Substitutions in a nanobody designed against a DUF2442 protein

The target is a bacterial DUF2442 domain-containing protein: MLQPKVTAVKPLPDYKLLLDFETGEKKIFDVGPYIQGDWYGKLRDISVFHTVHIAGHTVAWADGQDIAPHELYDDSVPAS

The starting nanobody, numbered sequentially along its chain: EVQLVESGGGLVQAGGSLRLSCVASGIIVSLSPLAWYRQPPGNERDWVATIFLDRAHYADSVKGRFTVSRDNAKNTLYLQMNSLEPEDTATYYCWDQYRQIWGQGTLVTVSS

Nothing here is measured: all structures and outcomes are computed predictions.

Q: What happens with leucine in place of Phe52 and isoleucine in place of Arg55 in the nanobody's CDR2, plus isoleucine in place of Tyr98 in CDR3?

A: Predicted binding is much weaker. Originally, Phe52 and Tyr98 rest against target His50, and Arg55 forms a salt bridge with target Asp45. The variant cannot be placed reliably, so no single loss can be blamed. The starting design remains the incumbent, the best so far.

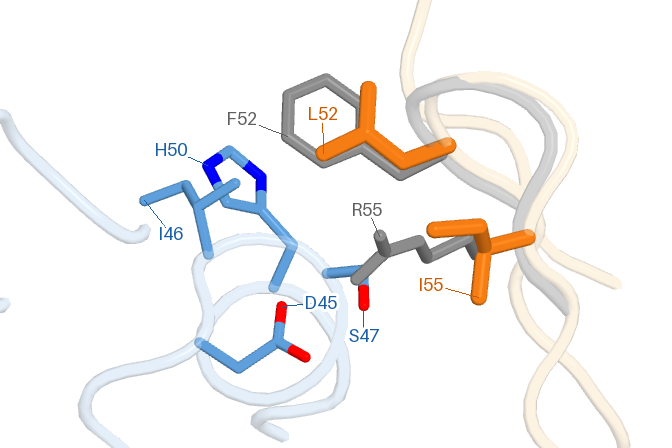
Leucine in place of Phe52 and isoleucine in place of Arg55 near target Asp45 and His50, with old side chains gray, new ones orange and target residues blue. In every panel, a dashed line is a polar contact in that particular model; the text follows the consensus of the predictions, so the two can differ.

Q: What about tyrosine in place of Phe52, asparagine in place of Leu53 and threonine in place of CDR3's Gln97?

A: Predicted binding is essentially unchanged, and the incumbent stays. Tyr52 adds contact with target Ile46, which Leu53 only grazes and Asn53 does not hold. Thr97 still meets target Pro11 but lacks glutamine's hydrogen bond to the backbone of target Val52. Gain and loss may cancel.

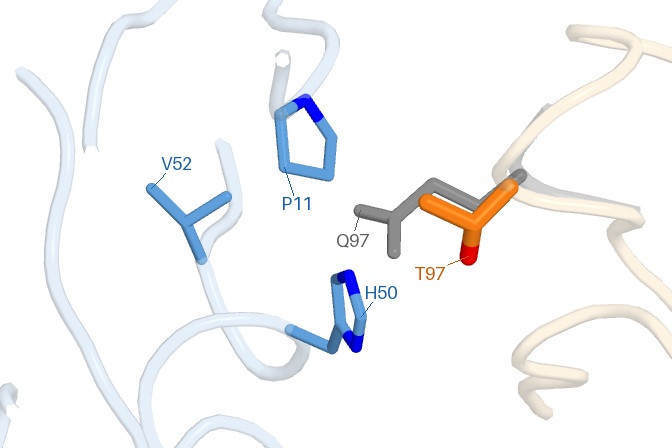
Threonine in place of Gln97, near target Pro11, His50 and Val52.

Q: How do isoleucine in place of Phe52, phenylalanine in place of Arg55 and valine in place of Tyr98 fare?

A: The predicted effect is strongly negative, with no dependable binding mode. As in the opening round, the rings against target His50 and the charge facing target Asp45 go together, and hydrophobic replacements apparently cannot compensate.

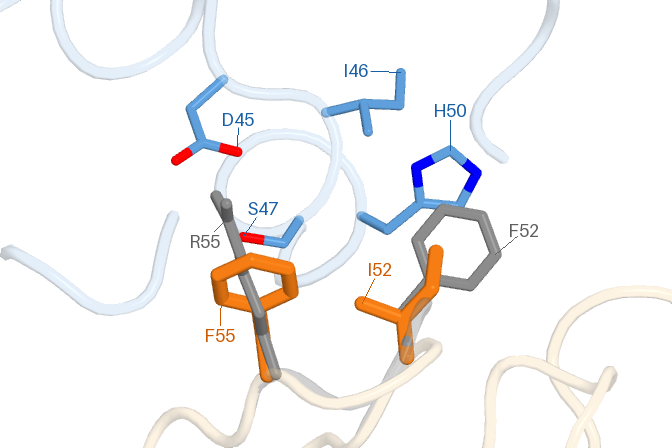
Isoleucine in place of Phe52 and phenylalanine in place of Arg55, near target Asp45 and His50.

Q: What does aspartate in place of Gln97 do?

A: It is predicted to diminish binding sharply. The complex is too uncertain to inspect, but a shorter, charged side chain that cannot donate a hydrogen bond may be a poor partner for the target's backbone.

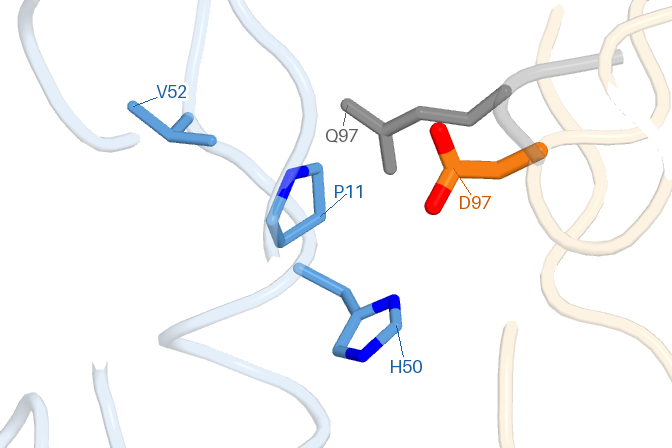
Aspartate in place of Gln97, near target Pro11, His50 and Val52.

Q: And isoleucine in place of His57, in CDR2?

A: Predicted binding is weaker. Histidine hydrogen-bonds to target Ser47 and touches target Val48, Thr51 and Ala62; nonpolar isoleucine keeps only Thr51 and Ala62. The binder's Pro33 and Trp47 also lose contacts, suggesting that histidine helps seat the wider interface.

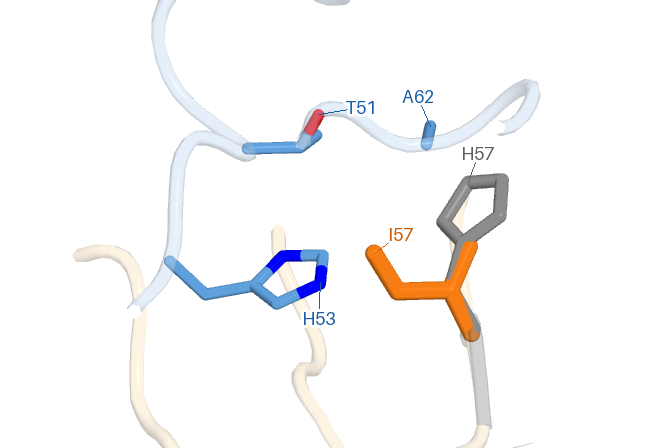
Isoleucine in place of His57, with the old binder laid onto the new pose, near target Thr51, His53 and Ala62.

Q: What comes of aspartate in place of CDR1's Ile28, tyrosine in place of Phe52 and glutamate in place of Tyr98?

A: The predicted effect is positive, and this becomes the incumbent. Tyr52 reaches target Ile46 as well as His50. Glu98 gives up tyrosine's contacts with target His50, which Gln97 now leans on, but keeps the backbone hydrogen bond to target Lys10. Binder position 28 has no lasting contact before or after. The credit cannot be divided among the substitutions.

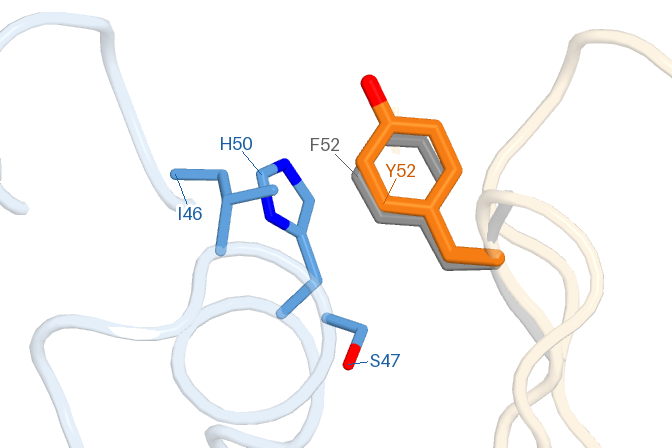
Tyrosine in place of Phe52, near target Ile46, Ser47 and His50.

Q: What follows from proline in place of Thr50, phenylalanine in place of Tyr52 and phenylalanine in place of Leu53, all in CDR2?

A: Predicted binding is far weaker, and no trustworthy arrangement emerges. The binder's Thr50 normally sits against target Thr51. Proline might distort the backbone there, though the other substitutions could contribute.

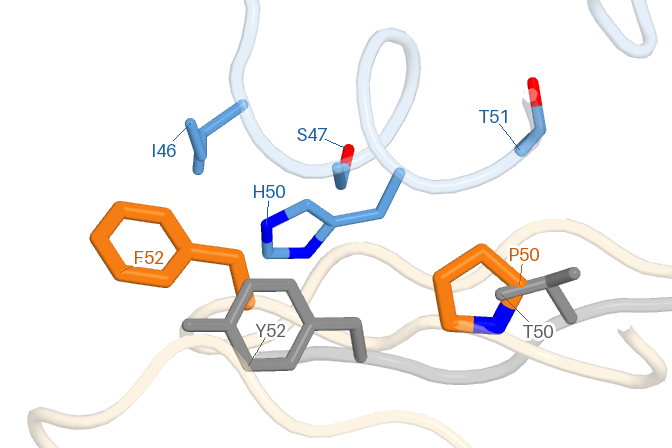
Phenylalanine in place of Tyr52 and proline in place of Thr50, near target Ile46, His50 and Thr51.

Q: Does asparagine in place of Ser32, in CDR1, change anything?

A: It is predicted to boost binding and joins the incumbent. Neither residue touches the target consistently, so the contacts do not explain the gain.

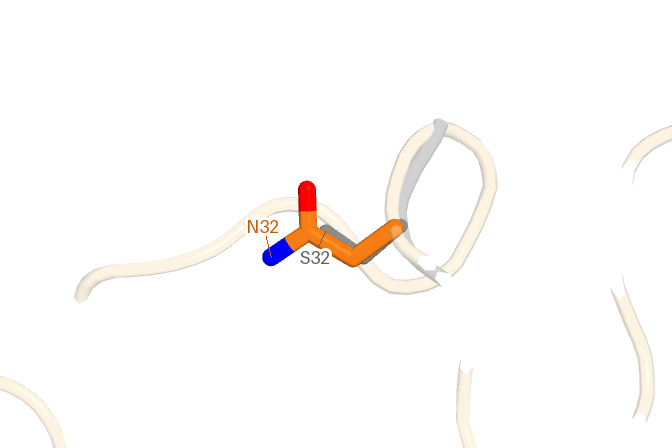
Asparagine in place of Ser32, with no target residue close enough to draw.

Q: How does histidine in place of Tyr52 fare?

A: The predicted effect is large and negative. Histidine hydrogen-bonds to target His50, and Arg55 gains a hydrogen bond to target Ser47. However, position 52 loses target Ile46, His57 stops nestling against target Ser47, and Gln97 against target His50. The new polar bonds seem a poor trade for that fit.

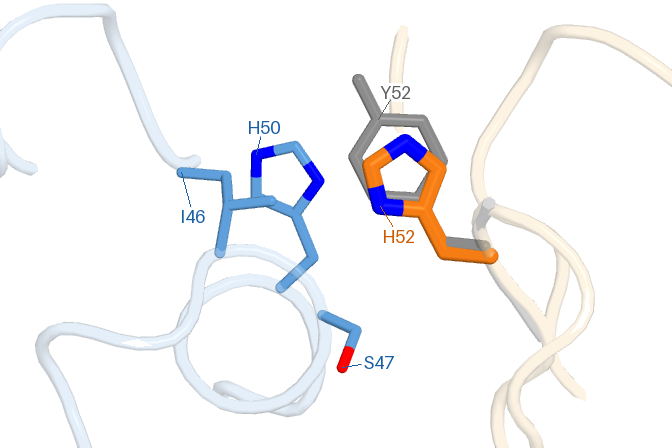
Histidine in place of Tyr52, near target Ile46, Ser47 and His50.

Q: What about lysine in place of Arg55?

A: The predicted effect is about neutral, and arginine stays. Lysine preserves both the salt bridge to target Asp45 and the contact with target Ser47, suggesting that either long, positive side chain serves.

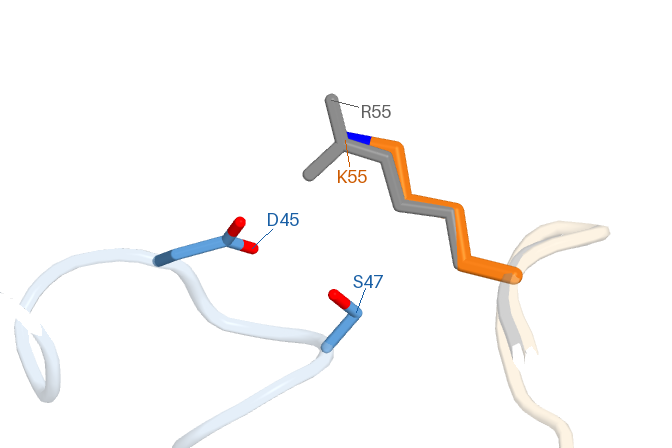
Lysine in place of Arg55, near target Asp45 and Ser47.

Q: What happens with glycine in place of CDR1's Pro33, aspartate in place of Thr50 and valine in place of Arg55?

A: Together they are predicted to diminish binding greatly, leaving the nanobody's placement uncertain. Glycine removes a rigid ring beside target His50, aspartate brings charge toward target Thr51, and valine cannot form a salt bridge with target Asp45. Any of these could matter.

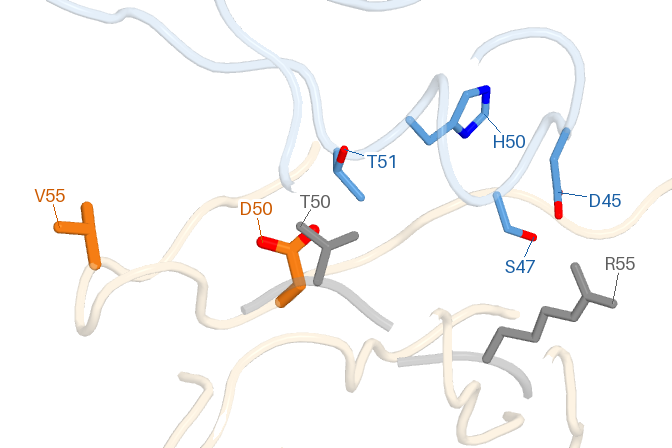
Aspartate in place of Thr50 and valine in place of Arg55, near target Asp45 and Thr51.

Q: What does alanine in place of Tyr52 do?

A: Predicted binding is weaker. Alanine still touches target His50 but falls short of target Ile46, and Gln97 no longer rests on His50. The binder's Leu53 now settles against Ile46, perhaps cushioning the loss.

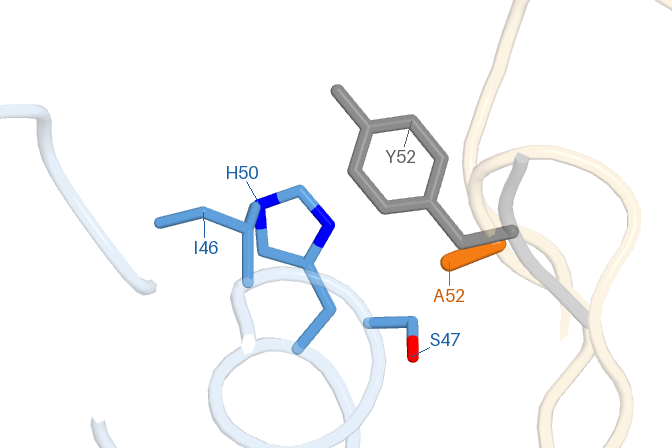
Alanine in place of Tyr52, near target Ile46, Ser47 and His50.

Q: And leucine in place of Tyr52?

A: This round gives much weaker predicted binding. Leucine meets target Ile46 and His50 just as tyrosine does, so the contacts offer no explanation. Since smaller alanine costs less, shape may matter more than bulk.

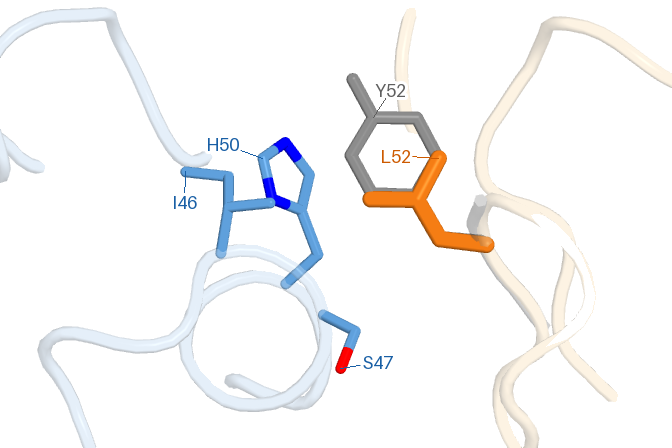
Leucine in place of Tyr52, near target Ile46, Ser47 and His50.

Q: What comes of valine in place of Gln97?

A: The predicted effect is negative. In the incumbent, glutamine touches target Pro11 and His50, and its hydrogen bond now goes to the His50 backbone. Valine retains only Pro11, probably lacking the necessary reach and polar tip.

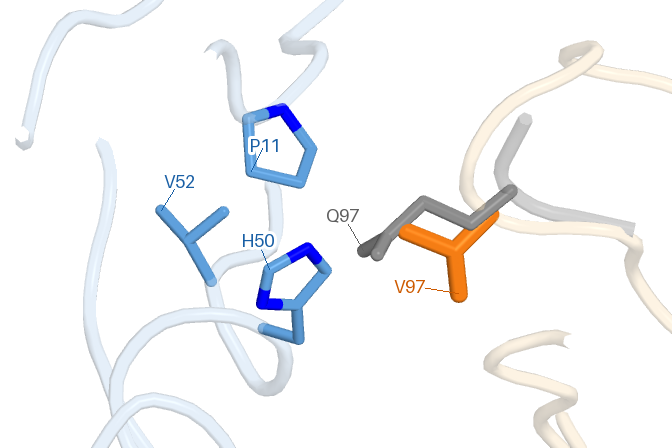
Valine in place of Gln97, near target Pro11, His50 and Val52.

Q: How does valine in place of Thr50 fare?

A: It is predicted to diminish binding severely. Both residues lie against target Thr51, leaving the drop unexplained by contacts. Their shapes are alike, so threonine's hydroxyl may be what matters.

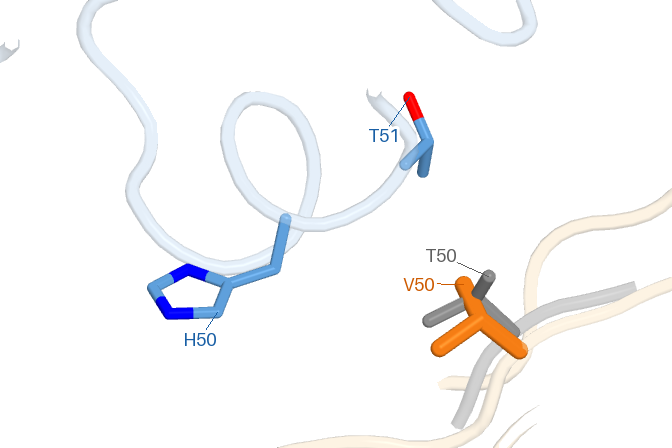
Valine in place of Thr50, near target His50 and Thr51.

Q: What about phenylalanine in place of Leu53 on its own?

A: Weaker binding is predicted. Leucine just brushes target Ile46, while the larger ring finds no stable partner. So faint a lost contact hardly accounts for the result.

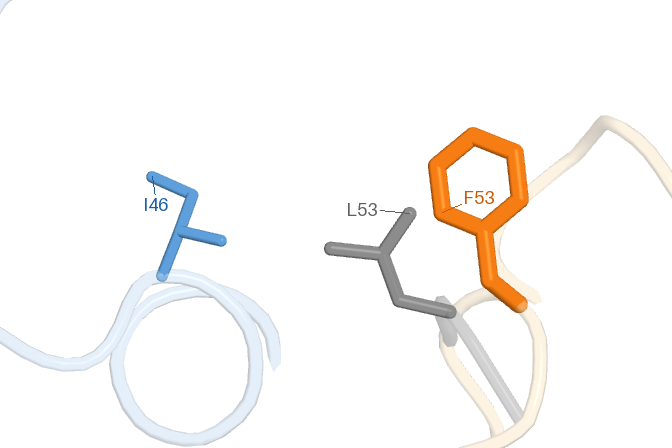
Phenylalanine in place of Leu53, near target Ile46.

Q: What does asparagine in place of Pro33 do?

A: The predicted effect is strongly negative. Asparagine keeps the contact with target His50, and Tyr52 gains one with target Ser47, but Gln97 stops pressing against His50. Proline's rigidity may help organize this patch.

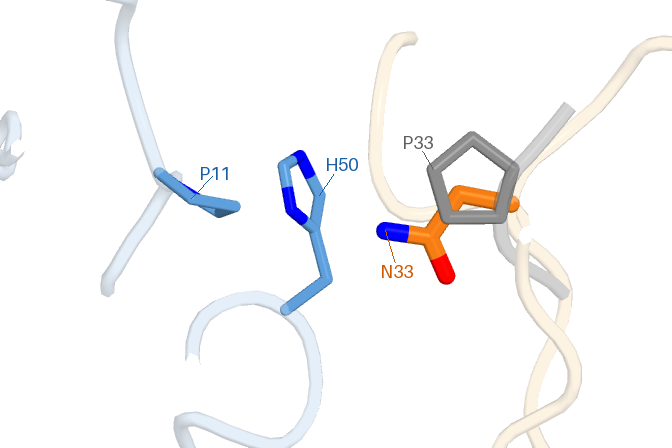
Asparagine in place of Pro33, near target Pro11 and His50.

The best design overall carries Asp28, Asn32, Tyr52 and Glu98. Its predicted binding is much stronger than the starting design's, and its interface is modelled with confidence.

Its sequence: EVQLVESGGGLVQAGGSLRLSCVASGIDVSLNPLAWYRQPPGNERDWVATIYLDRAHYADSVKGRFTVSRDNAKNTLYLQMNSLEPEDTATYYCWDQERQIWGQGTLVTVSS

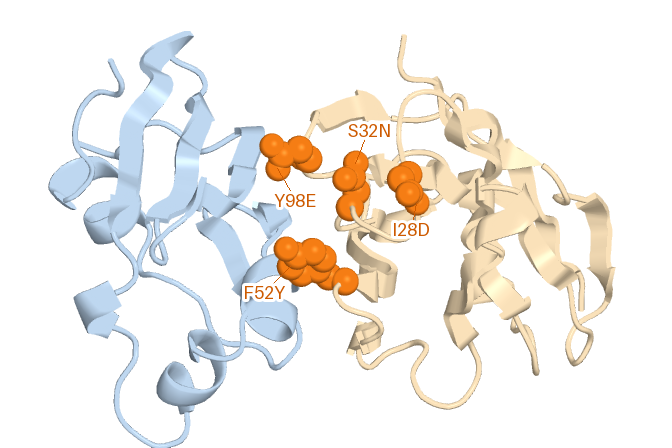
The final complex, with the target pale blue, the binder pale orange and side chains that differ from the start as orange spheres.

For this target, the predictions favor a binder that surrounds the helical stretch from Ile46 to Thr51. On the nanobody, that means rigid Pro33, aromatic Tyr52 and long, polar Gln97 around target His50, hydroxyl-bearing Thr50 against target Thr51, and His57 hydrogen-bonding to target Ser47. Arginine or lysine at position 55 pairs with target Asp45.

The final model also has Glu98 and Gln100 meeting target Lys10, framework Tyr37 and Trp47 against target His53, and Glu44 in a salt bridge with target Lys5, though no round tests these individually.

The predictions disfavor histidine, leucine or alanine at binder position 52, aspartate or valine at 97, asparagine at 33, valine at 50, phenylalanine at 53 and isoleucine at 57. Even a replacement that touches the same target residues can leave predicted binding far weaker.